The target was a bacterial (S)-ureidoglycine aminohydrolase cupin domain-containing protein.

Target sequence: MSLLKTIDPHPSFAPQESGPLPERLISGAPAYKTWVQDAARGETVKTGVWEATPGETRSVKGELFEFCHILSGVIEITPDGGRPVIYKAGDSFVMKPGFVGVWKTIETVRKIYLTVS

Starting minibinder, 83 residues: MRLERLLAEEGARILRAWRVAVEKRGRRYVLYVYLADFGGRYGLVFRLEDRPRAEPFYYPLEPGDDPEAVLAEKVAVFLENVQ

Modelled complex:
């Protein structure tokens, strides 16, 4: 077991493919790929790479804290009651527990993520 | 239990359920998998038994898909993603 783990932005193993729960879909037909690359603290901390094709969904974080670093693509996040924010390659942000808003993937996005539950 | 409540709150009816136990590198993983009907939209919803608060994976099914065949495929991919 290694205490230093490299996160590969372009993993070669097969991703877990998924999509949004139907009630969360606003527009488009976004499809997701998740490459889980590490977990810690009894799997309450997870990190890896995630990809989404264009589409618009309601984003509800519940109890999750999520850090995101955008590797490529373009998204627009609109917090409930707030203004939209564009994120693109090189940008980073967090969505804290209780976050509710709209995640719009404008150009297929790839990100490094870290979630704490 | 918690996944069933989440699905009901998301407007789904559970049509079938599977409990799938798999092992990799001496560690056992148990997946709960549900065939869910979201008002005529069908899909498989996946969650680890020991992670009841995690966001489940949702895989929409197309007309003509065999749910058991898709389940088998997605379990195989889950094993490839286990670190």
């Amino acid at each position: 077991m290694s205490l230093l783990k490299t996160i590969d932005p372009h993993p070669s193993f097969a991703p877990q493919e998924s999509g949004p729960l139907p009630e969360r879909l606003i527009s488009g037909a976004p499809a997701y790929k998740t490459w889980v690359q590490d977990a810690a603290r009894g799997e309450t901390v997870k990190t890896g790479v995630w990809e989404a094709t264009p589409g618009e969904t309601r984003s509800v974080k519940g109890e999750l804290f999520e850090f995101c670093h955008i590797l490529s693509g373009v998204i627009e996040i609109t917090p409930d009651g707030g203004r939209p924010v564009i994120y693109k390659a090189g940008d980073s942000f967090v969505m804290k527990p209780g976050f509710v808003g709209v995640w719009k993937t404008i150009e297929t996005v790839r990100k490094i993520y870290l979630t704490v539950s | 239990m918690r996944l069933e409540r989440l699905l009901a709150e998301e407007g789904a009816r559970i049509l079938r359920a599977w409990r799938v136990a798999v092992e990799k590198r001496g560690r056992r993983y148990v997946l709960y998998v549900y065939l869910a009907d979201f008002g005529g939209r069908y899909g498989l919803v996946f969650r680890l038994e020991d992670r009841p608060r995690a966001e489940p994976f949702y895989y929409p099914l197309e007309p003509g898909d065999d749910p058991e065949a898709v389940l088998a495929e997605k379990v195989a991919v889950f094993l490839e993603n286990v670190q």

The site ran along the target from F13 to R24, through a strand (Q16 to S18), a loop (G19 to L21) and a short helix. It also took in T34 to Q37 and a charged region around E43, K46 and E63. All structures and binding outcomes were computed, and none was checked by experiment.

## Trial 1: V77W

V77, in the binder's second helix, rested against target Q16. With V77W installed, the design was predicted to be a far inferior binder. No reliable pose emerged, perhaps because the indole was too bulky for the space valine had filled. The starting design remained the parent sequence.

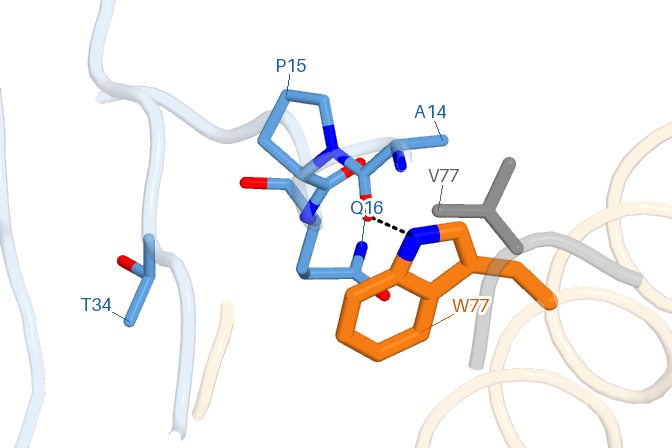
V77W, with the old side chain in gray, the new one in orange and target A14, P15, Q16 and T34 in blue. Here and below, any dashes link polar atoms that lie close in one sampled model; the discussion ignores those that don't recur across predictions.

## Trial 2: Y29H

Binder Y29, on strand 2, only grazed target E43. Y29H probably made little difference to binding, as modelled. Histidine grazed E43 too, suggesting a peripheral position, and the mutation was not kept.

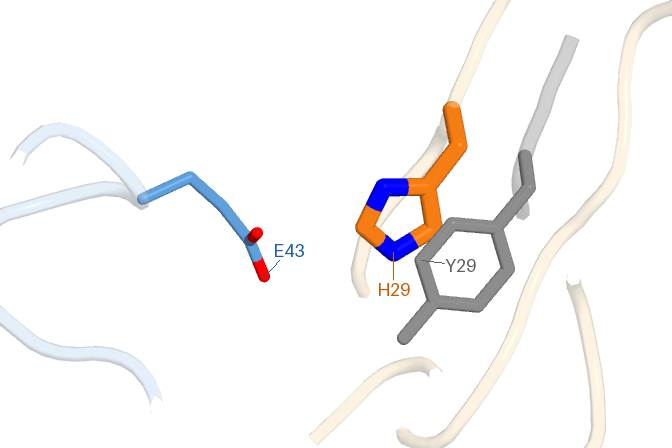
Y29H beside target E43.

## Trial 3: Y58I

Y58, on binder strand 4, formed a backbone-to-backbone hydrogen bond with target G19 and lay along G19 to P22. With Y58I, the binder's predicted hold loosened sharply. The variant could not be placed with confidence and was dropped. A branched aliphatic side chain was likely a poor substitute for a flat ring against this proline-rich stretch.

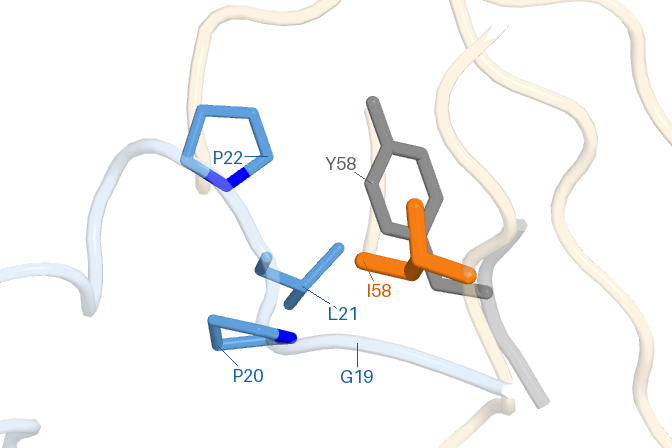
Y58I with target G19, P20, L21 and P22.

## Trial 4: D50A

D50, in a binder loop, had no lasting target contact. When D50A was tried, computed binding rose greatly. A50 settled against target E43, as did binder L48, while binder E10 and R51 gained packing against target R24 and K46, respectively. Removing a carboxylate near E43 plausibly relieved repulsion. This variant became the parent sequence.

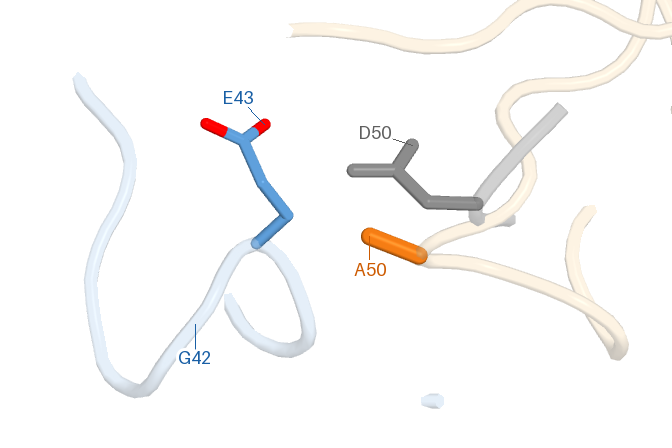
D50A near target G42 and E43.

## Trial 5: F38Y

Binder F38, on strand 2, sat against target L21 and P22. With F38Y in place, the design was modelled as a much poorer binder. The pose changed, and Y38 had no stable contact with the target. The added hydroxyl may have been hard to accommodate against this nonpolar patch. Phenylalanine stayed.

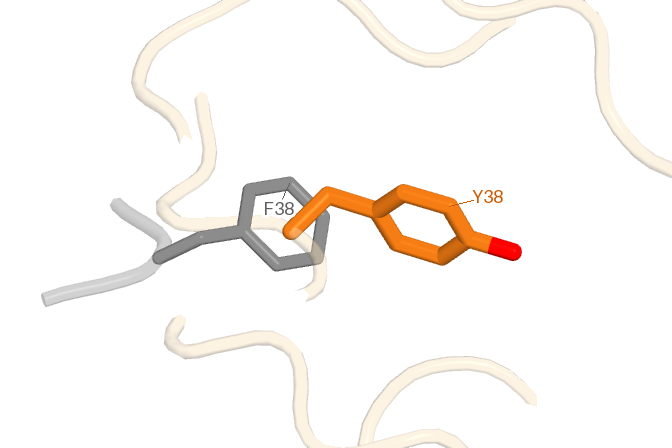
F38Y, with the old binder laid onto the new pose and no target residue near enough to draw.

## Trial 6: V77G

This mutation removed the binder side chain that met target Q16. V77G was predicted to impair binding severely. Glycine lost that contact, and binder R27 and L48 lost theirs with target E43, as did binder Y59 with target E17. Binder N81 gained a hydrogen bond to the target T34 backbone. Glycine probably left a gap and destabilized the helix, so with trial 1 this suggested a need for moderate size. Valine was retained.

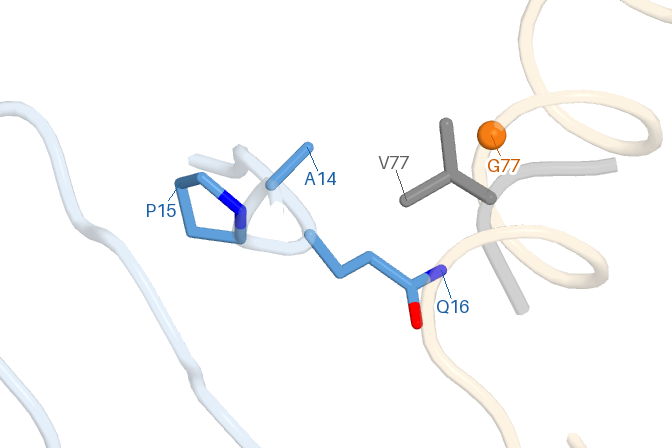
V77G with target A14, P15 and Q16.

## Trial 7: L48E

L48, on binder strand 3, leaned on target E43. With L48E, the modelled hold on the target tightened. E48 formed a salt bridge with target K46, which apparently outweighed the like charge of nearby E43. Binder V45 also gained contact with target L21, and binder R53 with target S117. L48E joined the parent sequence.

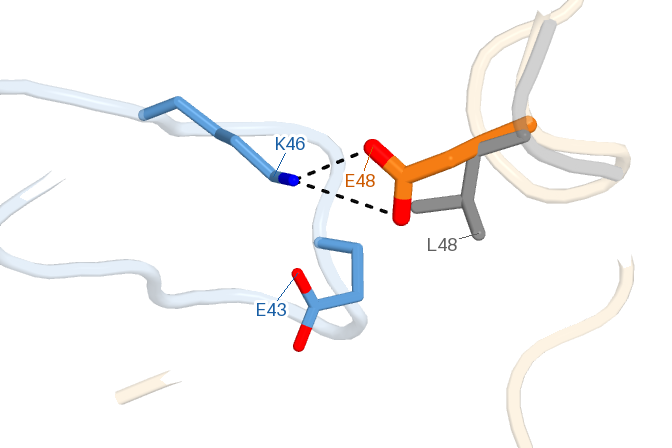
L48E with target E43 and K46.

## Trial 8: R51K

Binder loop residue R51 hydrogen-bonded to target T115 and the E43 backbone, and lay against E43 and the like-charged K46. On trying R51K, predicted binding dropped steeply. Lysine made a salt bridge with E43 but lacked both hydrogen bonds, and packing contacts with target P20, L21 and S117 disappeared elsewhere. Arginine's multiple donors seemed to matter beyond its charge, and it stayed.

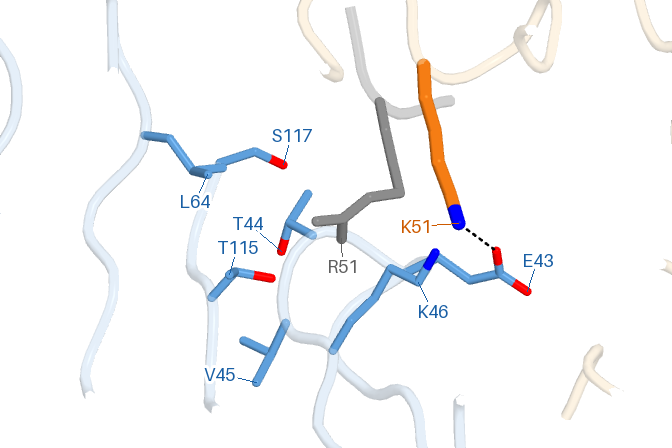
R51K among target E43, K46, T115 and neighboring residues.

## Trial 9: Y58R+N81A

Binder Y58 covered target G19 to P22. N81, in the binder's second helix, touched target F13, Q16 and V36 and hydrogen-bonded to the A14 and V36 backbones. With Y58R+N81A installed, the design was expected to be a far weaker binder. It had no dependable pose and was set aside. Losing the ring, the amide or both could have been responsible.

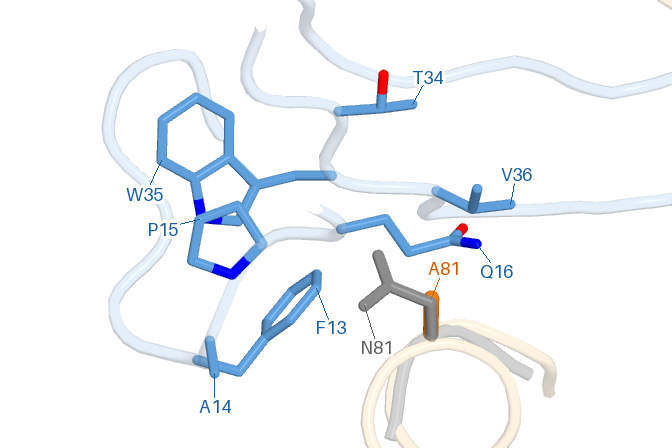
N81A, with the variant laid onto the earlier pose, near target F13 to Q16 and T34 to V36.

## Trial 10: Y29Q

Binder Y29 still just brushed target E43. Y29Q probably left binding about the same, by prediction. Q29 made no persistent contact; binder Q83 picked up target A39, while binder V45 lost target L21. As with histidine, little seemed to depend on this position. The parent sequence was unchanged.

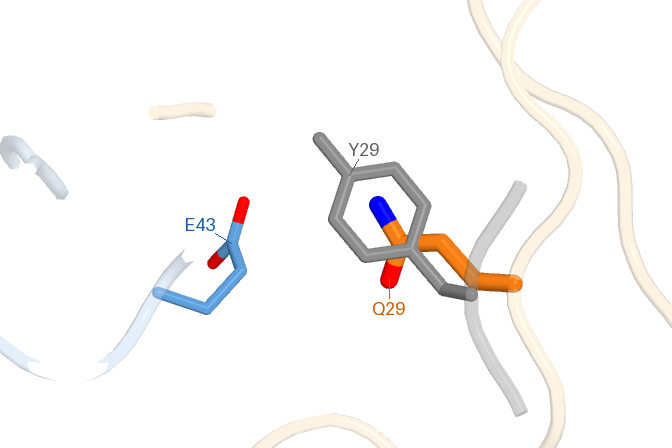
Y29Q beside target E43.

## Trial 11: E55F+F78H

Binder loop residue E55 lightly touched target R24, V60 and K61, and binder F78, in helix 2, skimmed target Q16. With E55F+F78H, the computed hold loosened greatly. F55 lay against target L21 and R24, and H78 hydrogen-bonded to Q16, but binder V45 and N81 lost their packing against target L21 and V36, respectively. The new contacts may have displaced more useful ones, though neither mutation was isolated. Both were discarded.

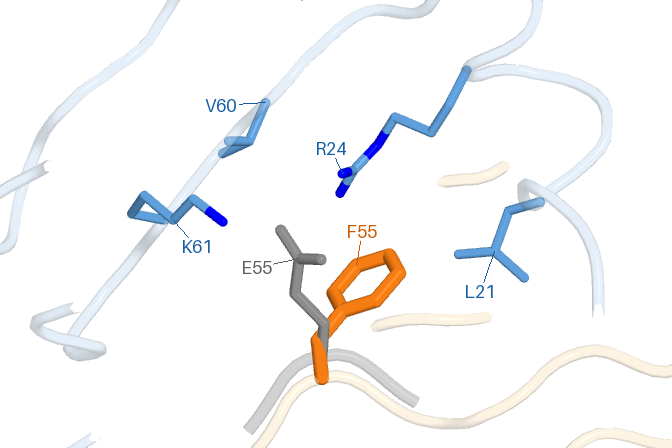
E55F with target L21, R24, V60 and K61.

## Trial 12: F78I

Binder F78, marginally in contact with target Q16, was next changed alone. When F78I was tried, modelled binding fell. Isoleucine sat more fully against Q16, while binder V45 lost target L21. The contacts did not clearly explain the result; the ring may have supported the binder's own fold. It was retained.

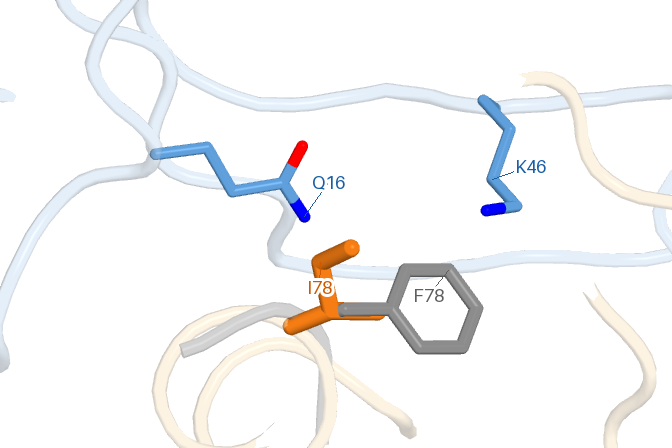
F78I with target Q16 and K46.

## Trial 13: E55V+Y59H

Binder E55 lay at the fringe of target R24, V60 and K61, and Y59, on binder strand 4, by now only grazed target E17. With E55V+Y59H installed, the design was predicted to be a superior binder. V55 scarcely reached target L64, and H59 still grazed E17. Elsewhere, binder F46 gained packing and binder K74 gained hydrogen bonds with target Q16, while binder N81 stopped packing there. The benefit was likely indirect and could not be assigned to either mutation. Both entered the parent sequence.

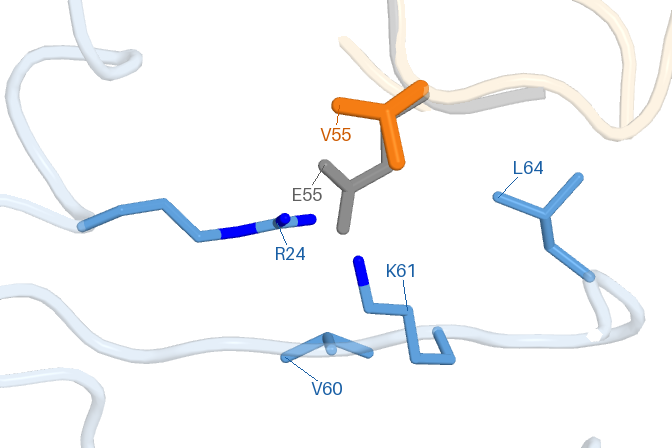
E55V with target R24, V60, K61 and L64.

## Trial 14: F78Q

Binder F78 still made only glancing contact with target Q16. F78Q probably impaired binding, according to the model. Glutamine hydrogen-bonded to Q16, and binder R51 gained a salt bridge with target E43. However, R51 lost its bond to target T115, and binder E48 its bridge to target K46. As in trial 12, phenylalanine may have helped position other interface residues. The mutation was dropped.

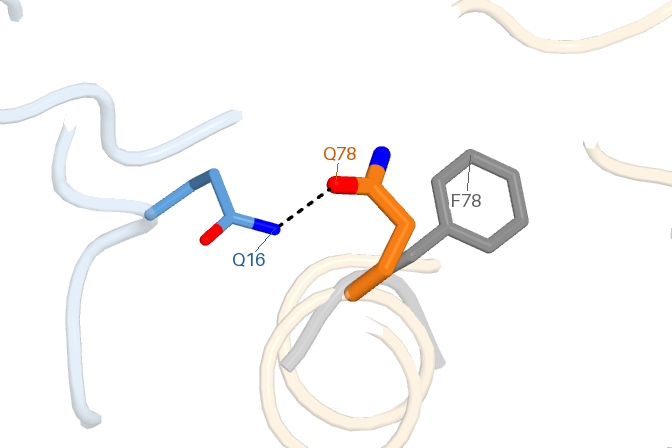
F78Q beside target Q16.

## Trial 15: Y58R

Binder Y58, lying along target G19 to P22, was replaced with binder N81 left intact. With Y58R, the predicted hold slackened drastically. No convincing pose was found, so this mutation alone could have accounted for trial 9, leaving the effect of N81A unknown. Like isoleucine, arginine presumably could not reproduce the ring's fit. Tyrosine stayed.

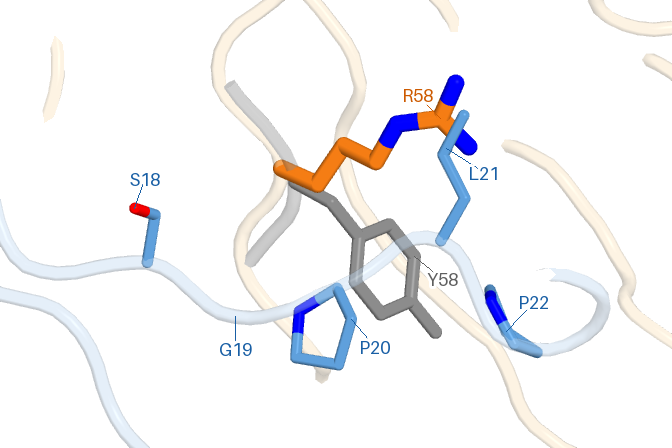
Y58R, with the variant laid onto the earlier pose, along target S18 to P22.

## Trial 16: E10D

E10, in the binder's first helix, lay against target L21 and R24 and formed a salt bridge with R24. On trying E10D, computed binding dropped. Aspartate kept the bridge but packed against target E23 instead. Being one methylene shorter probably cost it the reach to L21, and it was not kept.

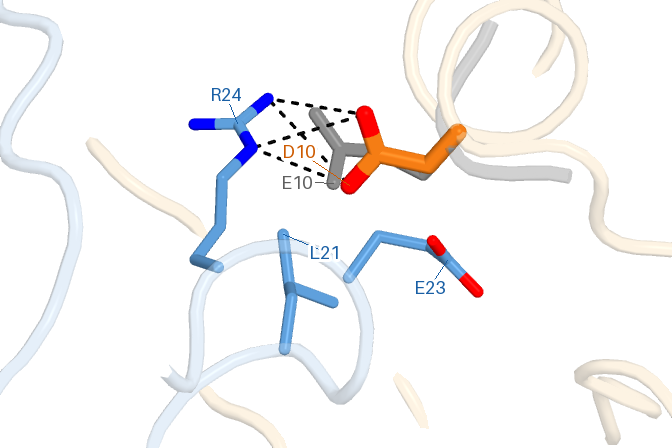
E10D with target L21, E23 and R24.

## Final design

The best design was the parent sequence from trial 13, carrying L48E+D50A+E55V+Y59H. It was predicted to bind far better than the start, with a confidently modelled interface.

Final sequence: MRLERLLAEEGARILRAWRVAVEKRGRRYVLYVYLADFGGRYGLVFREEARPRAVPFYHPLEPGDDPEAVLAEKVAVFLENVQ

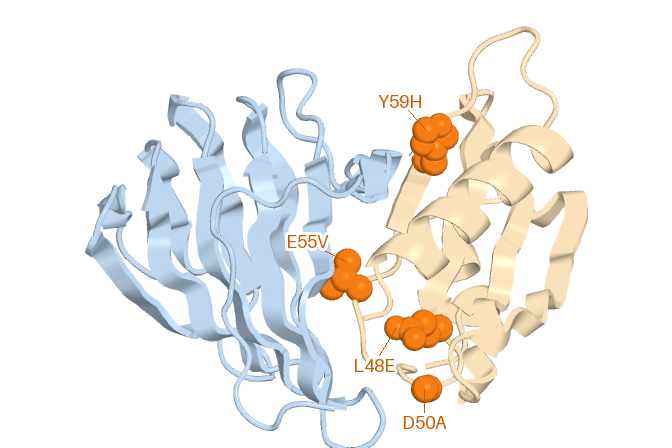
The final complex, with the target pale blue, the binder pale orange and side chains that differ from the start as orange spheres.

Against target G19 to P22, the predictions favored aromatic binder residues: Y58, with its backbone bond to G19, and F38, without an added hydroxyl. Nearby, binder position 10 did better with glutamate's length, reaching both target L21 and R24. Around target Q16 they favored a compact valine at binder position 77 and phenylalanine at 78, despite that ring's slight contact. Binder F57, K74 and N81 also lined this region but were never tested alone.

Near target E43 and K46, the predictions favored a binder with small, neutral A50, acidic E48 to pair with K46, and R51 for hydrogen bonding. Binder V55 and H59 helped as a pair, and position 29 tolerated both replacements. The changes to avoid were removing the rings at 58 or 78, tyrosine at 38, very large or absent side chains at 77, aspartate at 10 or 50, and lysine at 51.